# Fitting a minibinder to a DUF2200 domain-containing protein

How can a small helical binder cover a surface where oily and polar groups lie side by side? This site on a DUF2200 domain-containing protein mixes isoleucines and aromatic rings with serines, histidines and charged residues. Burying nonpolar surface generally pays, while burying a polar group without a partner carries a cost.

Target sequence: MARPHIFKTSFASIYPHYIAKAEKKGRSQSEVDQIIQWLTGYTEEALQSVIDAEIDFETFFSEAPSLNPNRELIQGVVCGVRVETVDDPTMKEIRYLDKLIDELAKGKAMSQILRSSS

Starting binder: QKVSFDNLNDPDQVMAFQFLDDNFQKLIKKLFNLIGEGKEDSKEAKKLKEEFLKRFEKMKKTYDPEFVALVKEAFAEIFQ

Structures and binding effects alike are computed, not measured, with each verdict reflecting how a structure prediction model rates the interface. Every mutant is made from the incumbent, the best binder so far.

## F19Y/E73K

What happens with tyrosine at 19 in helix 1 and lysine at 73 in helix 4?

Computed binding goes down sharply. In the incumbent, binder Phe19 rests against target Ile14, His17, Tyr18 and Lys21, and binder Glu73 against target His5. The mutant has no reliable pose, so neither the added hydroxyl nor the charge reversal can be singled out.

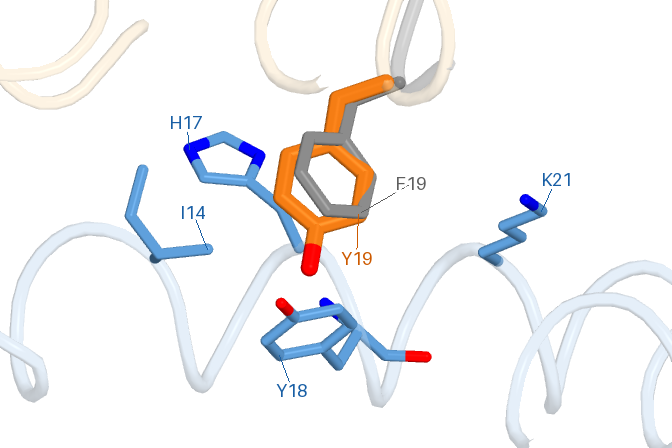
F19Y overlaid on the earlier pose, with the old side chain gray, the new one orange, and target Ile14, His17, Tyr18 and Lys21 blue. In every panel, a dashed line is a polar contact in that particular model; the discussion ignores those that don't recur across predictions.

## F19Q/E66L

How does glutamine at 19 fare alongside leucine at 66 in helix 4?

The pair is computed to be strongly unfavorable, and its placement is uncertain. It removes both the binder's Phe19 ring and its Glu66 carboxylate, which hydrogen-bonds to target Ser10 and Ser13. Either loss could matter.

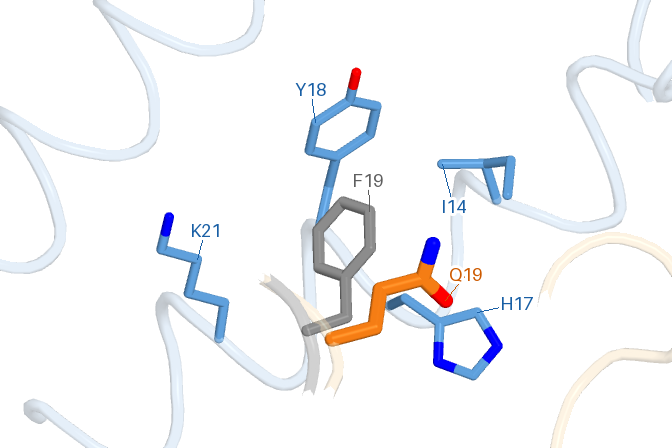
F19Q overlaid on the earlier pose, beside target Ile14, His17, Tyr18 and Lys21.

## P11I/F17S

What if helix 1 takes isoleucine at 11 and serine at 17?

Computed binding goes down steeply. Binder Pro11 had fitted against target Pro4 and Met91, while binder Phe17 only grazed target Cys79. Proline's compact ring may suit its spot, but there is no trustworthy pose to check.

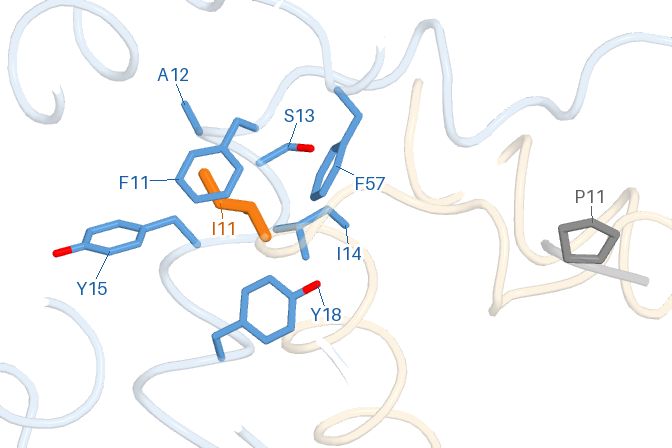
P11I overlaid on the earlier pose, with target Phe11, Ile14, Tyr18 and Phe57.

## Y63Q/D64N

What do two amides do in the loop before helix 4?

Computed binding goes up, and this mutant becomes the incumbent. Binder Tyr63 had leaned on target His17, and binder Asp64 had hydrogen-bonded to it. Now Gln63 only brushes that histidine, and Asn64 lies against target Ser13, which loses its hydrogen bond to binder Glu66. These contacts do not explain the gain.

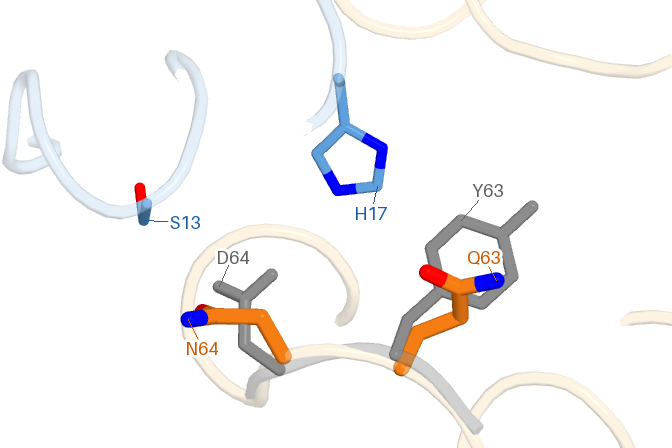
Y63Q/D64N beside target Ser13 and His17.

## V14A/E66W

What comes of alanine at 14 in helix 1 and tryptophan at 66?

They are computed to be highly unfavorable. Binder Ala14 hardly reaches target Cys79 and Arg95, which valine covered. Binder Trp66 trades hydrogen bonds with target Ser10 for contact with target Ile14 and His17. Binder Pro11 and Asp12 also slip off target Pro4, suggesting a shift that a new salt bridge, from binder Glu73 to target Arg3, cannot offset.

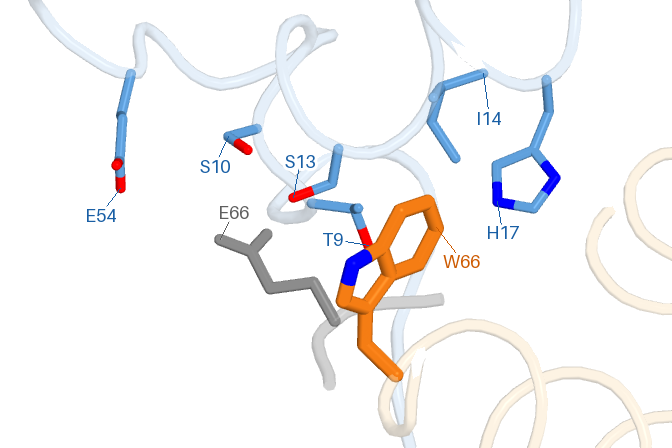
E66W among target Ser10, Ser13, Ile14 and His17.

## F5I/F67M

What if two phenylalanines, at loop position 5 and at 67 in helix 4, become isoleucine and methionine?

Computed binding goes down. Binder Phe5 had covered target Cys79 and Gly80, whereas isoleucine just skims the cysteine. Binder Met67 keeps the contact with target His17. Flat rings may fit better at one or both spots, even though binder Leu8 gains a backbone hydrogen bond to target Cys79.

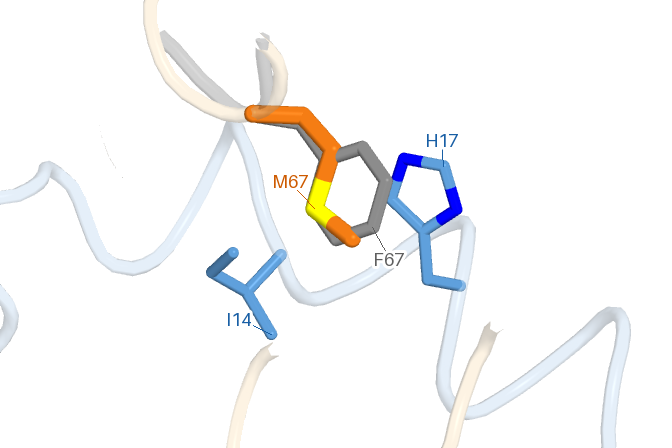
F67M beside target Ile14 and His17.

## V14L/N33D

How about leucine at 14, with aspartate at 33 in helix 2?

Computed binding stays about level, and the incumbent remains. Binder Leu14 keeps valine's contacts with target Cys79 and Arg95 and adds target Val78, while position 33 makes no lasting contact in either form. Extra nonpolar surface here seems to buy little.

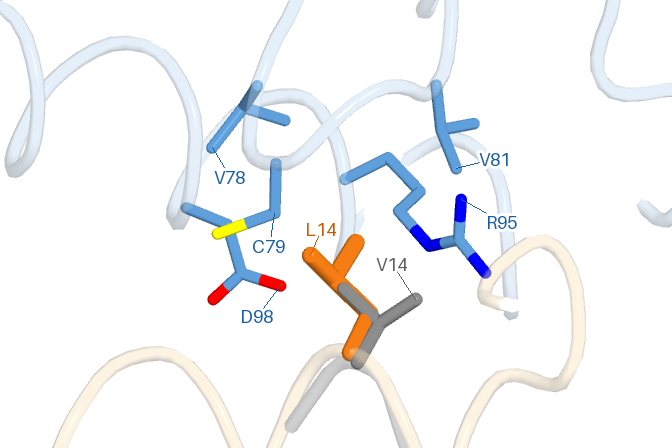
V14L near target Val78, Cys79 and Arg95.

## M15R/F19W

What follows from arginine at 15 and tryptophan at 19, both in helix 1?

Computed binding goes far down, leaving no dependable pose. Binder Met15 had sat against nonpolar target side chains, including Ile6. A charge could be costly to bury there, and the larger ring at 19 could crowd its neighbors.

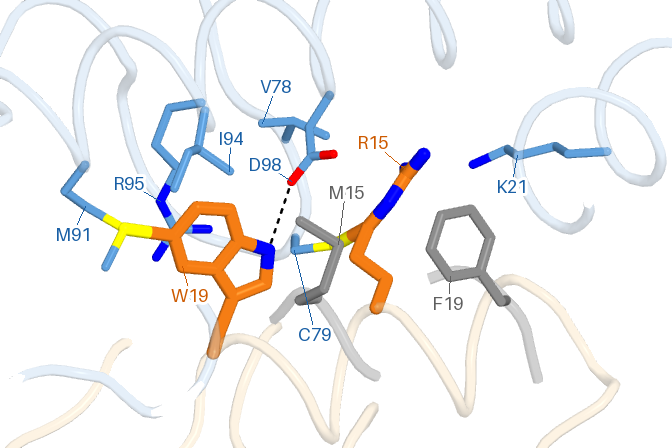
M15R/F19W with target Lys21, Cys79, Ile94, Arg95 and Asp98.

## V14Q/E73K

What does glutamine at 14 bring when paired with lysine at 73?

The pair is computed to be favorable and is carried forward. Binder Gln14 replaces valine's nonpolar contacts with a hydrogen bond to target Arg95, a plausible source of the gain, and binder Met15 now reaches target Ile94. Binder Lys73 lies against target His5 as glutamate did. Its acceptance here hints that F19Y was the liability in the first mutant.

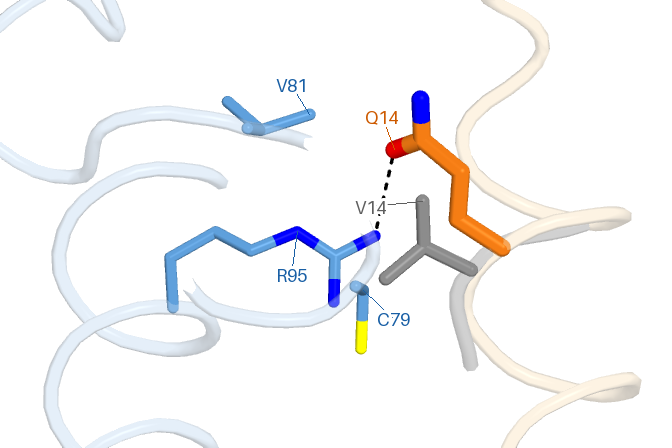
V14Q near target Cys79, Val81 and Arg95.

## D12W/Q14W

How does helix 1 respond to tryptophans at 12 and 14?

Computed binding goes down heavily. Binder Asp12 had hydrogen-bonded to the backbone of target His5 and Ile6, which Trp12 merely touches. Binder Trp14 spreads over target Val78, Cys79, Arg95 and Asp98 but forfeits the hydrogen bond to the arginine. Bulk appears a poor substitute for these directional bonds.

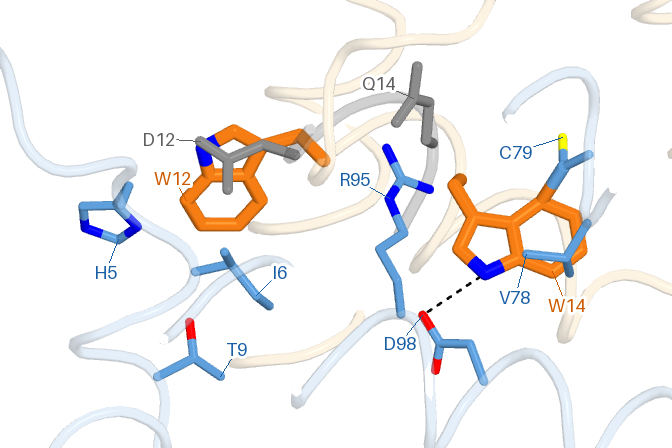
D12W/Q14W with target His5, Ile6, Cys79 and Arg95.

## Q14L/E66I

What if positions 14 and 66 become leucine and isoleucine?

The mutant is computed to be unfavorable. Binder Leu14 meets target Cys79, Val81 and Arg95, and binder Ile66 meets target Ser13. Neither side chain can hydrogen-bond, so the lost bonds to target Arg95 and Ser10 are a likely cost.

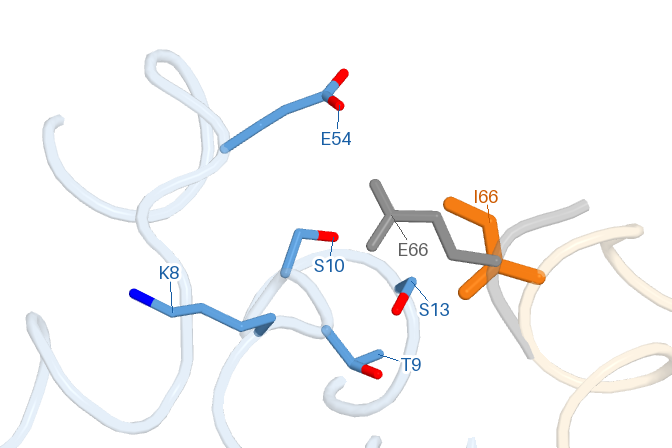
E66I near target Ser10, Ser13 and Glu54.

## Q18M/F67L

What is the effect of methionine at 18 in helix 1 with leucine at 67?

Computed binding goes down greatly, and the binder cannot be placed with confidence. Binder Gln18 had hydrogen-bonded to target Lys21 and Asp98, a role methionine is ill equipped for. The aromatic ring against target His17 disappears too, so the blame cannot be divided.

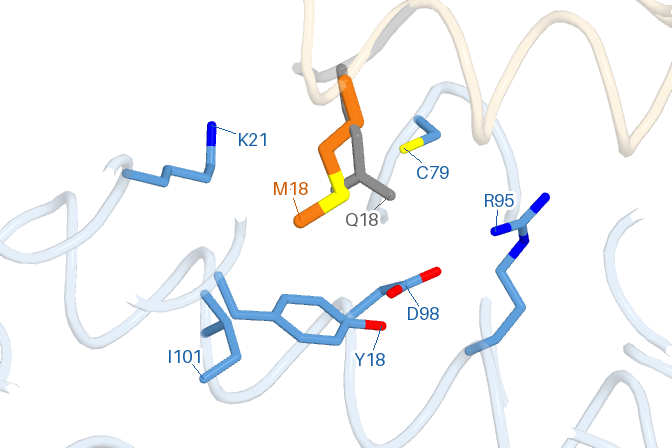
Q18M with target Lys21, Cys79 and Asp98.

## F67S/L70S

How does helix 4 fare with serines at 67 and 70?

They are computed to be very unfavorable, with no clear docking position. Binder Phe67 had covered target His17, and binder Leu70 had covered target His5 and Ile6. Small polar side chains probably leave that surface bare and may also weaken the helix.

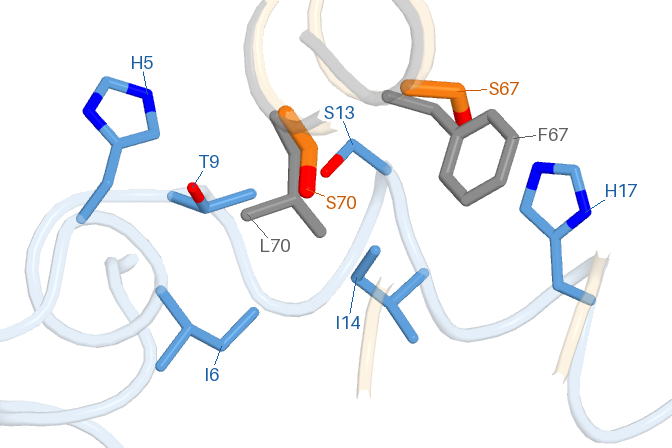
F67S/L70S overlaid on the earlier pose, near target His5, Ile6 and His17.

## Q18Y/L70M

What about tyrosine at 18 and methionine at 70?

Computed binding goes down sharply. Binder Tyr18 makes broad contact and hydrogen-bonds to target Asp102, but glutamine's bond to target Asp98 is gone. Binder Met70 only skims target Ile6 and Ile14, whereas leucine sat against target His5 and Ile6. The new contacts apparently cannot repay the losses.

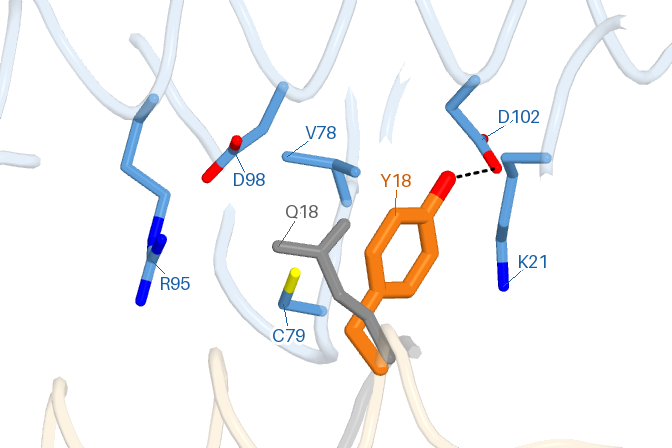
Q18Y among target Lys21, Cys79, Asp98 and Asp102.

## K2P/M15F

What happens with proline at loop position 2 and phenylalanine at 15?

Computed binding goes up, giving a new incumbent. Binder Met15 had touched target Ile6 and Ile94; Phe15 keeps both and adds target Ile14, Tyr18 and Asp98. The ring probably fills this largely nonpolar hollow more completely. Position 2 has no persistent target contact before or after, though an indirect contribution from proline remains possible.

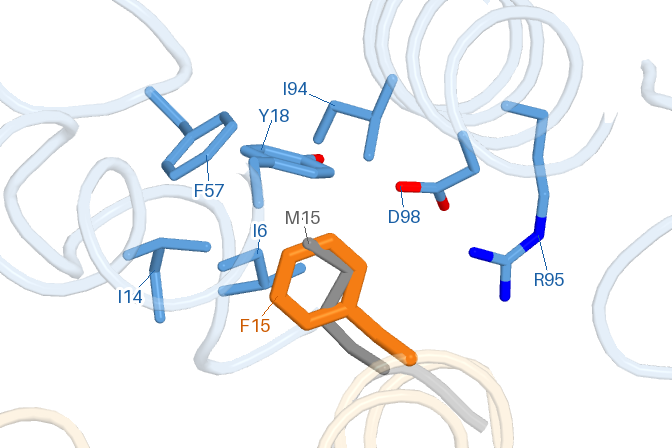
M15F among target Ile6, Ile14, Tyr18, Ile94 and Asp98.

## Q14I/A69E

How does isoleucine at 14 combine with glutamate at 69 in helix 4?

The combination is computed to be unfavorable. Binder Ile14 lies against target Cys79, Val81 and Arg95 but lacks glutamine's hydrogen bond. Position 69 only grazes target His5 either way, making the lost bond the likelier cause.

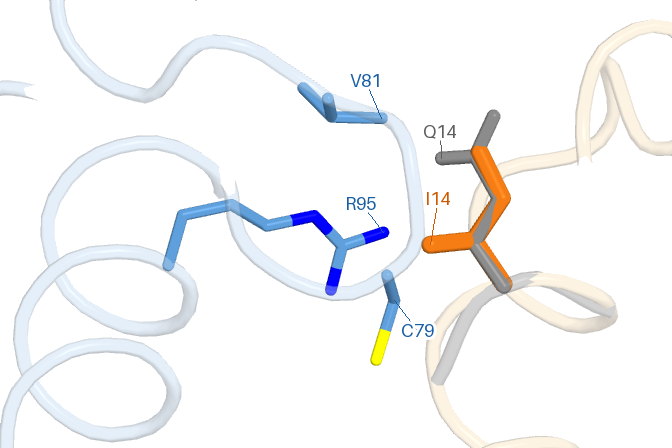
Q14I beside target Cys79, Val81 and Arg95.

## Q18E/N64L

What if position 18 becomes glutamate and loop position 64 becomes leucine?

Computed binding goes down steeply. Binder Glu18 forms a salt bridge with target Lys21, but loses the hydrogen bond to target Asp98 and sits near the like charge of target Asp102. Binder Leu64 touches target Ser13 as asparagine did. A neutral amide, able to both donate and accept hydrogen bonds, seems better suited to the mixed charges around 18.

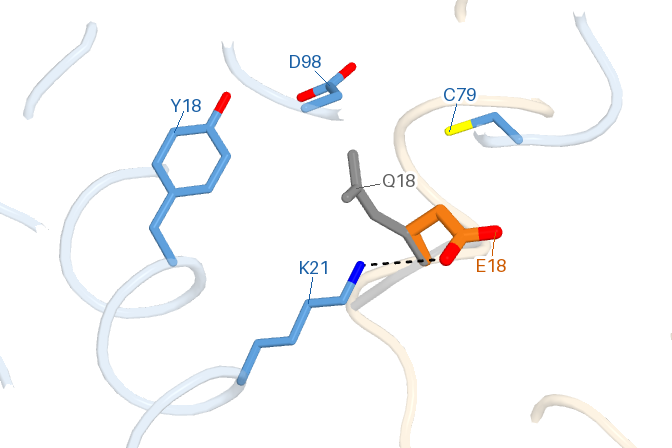
Q18E near target Tyr18, Lys21, Cys79 and Asp98.

## F15R/E66K

What do positive charges do at 15 and 66?

They are computed to be strongly unfavorable, and no credible pose emerges. Arginine replaces a ring nestled among target isoleucines. Lysine might have complemented nearby target Glu54, but it displaces the carboxylate that bonds to target Ser10. Either mutation could be responsible.

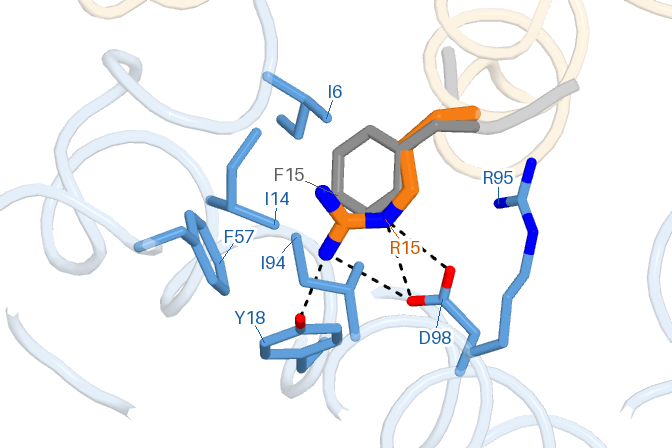
F15R with target Ile6, Ile14, Tyr18 and Ile94.

## A69S/L70S

What comes of serines at 69 and 70?

Computed binding goes down. Binder position 69 loses its faint touch on target His5, while binder Ser70 leaves target Ile6 and scarcely reaches the histidine. Lost leucine packing is the likely cause. The drop is milder than for F67S/L70S, suggesting that binder Phe67 matters too, although the incumbents differ.

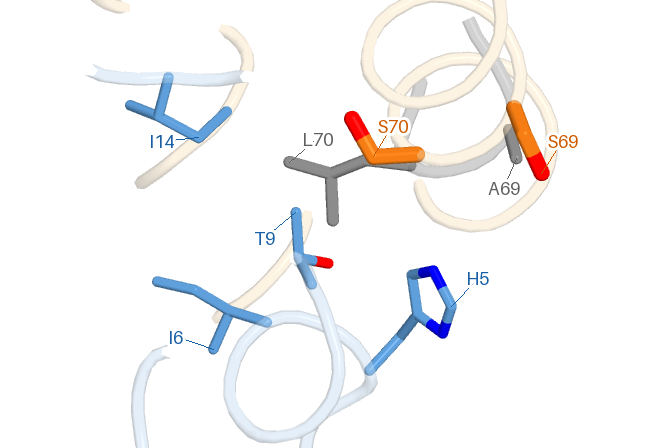
A69S/L70S near target His5, Ile6, Thr9 and Ile14.

## K2P/V14Q/M15F/Y63Q/D64N/E73K

Which design comes out best overall? It combines Y63Q/D64N, V14Q/E73K and K2P/M15F. Its computed binding is far above that of the start, and its interface is predicted with confidence.

Final binder: QPVSFDNLNDPDQQFAFQFLDDNFQKLIKKLFNLIGEGKEDSKEAKKLKEEFLKRFEKMKKTQNPEFVALVKKAFAEIFQ

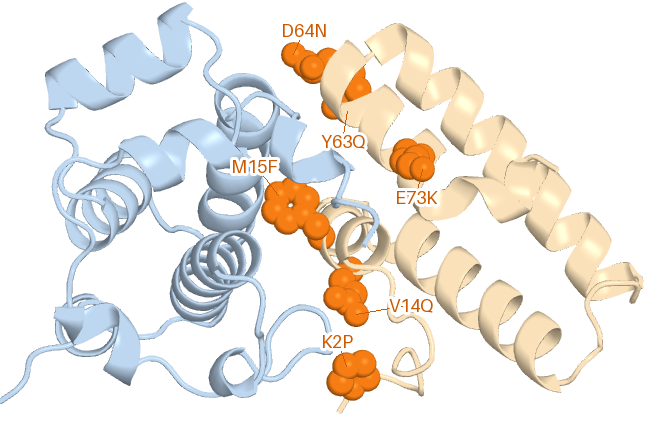
The final complex, with the target pale blue, the binder pale orange, and side chains that differ from the start as orange spheres.

## What does this target want from a binder?

The predictions favor an aromatic center on helix 1, with binder Phe15 among target Ile6, Ile14, Tyr18 and Ile94, and binder Phe19 against target Ile14, His17 and Tyr18. Nonpolar support comes from binder Pro11 on target Pro4 and Met91, binder Phe67 on target His17, and binder Leu70 on target His5 and Ile6.

Around that center, they favor specific hydrogen bonds: binder Asp12 to the backbone of target His5 and Ile6, binder Gln14 to target Arg95, binder Gln18 to target Lys21 and Asp98, and binder Glu66 to target Ser10. Amides at binder positions 63 and 64 are favored as a pair, and lysine is accepted at 73.

The predictions argue against arginine at 15, glutamate at 18, serine at 67 or 70, and trading the hydrogen-bonding side chains for oily bulk, even when it touches more of the target. Because every mutant carries two mutations, these preferences for individual positions remain inferences.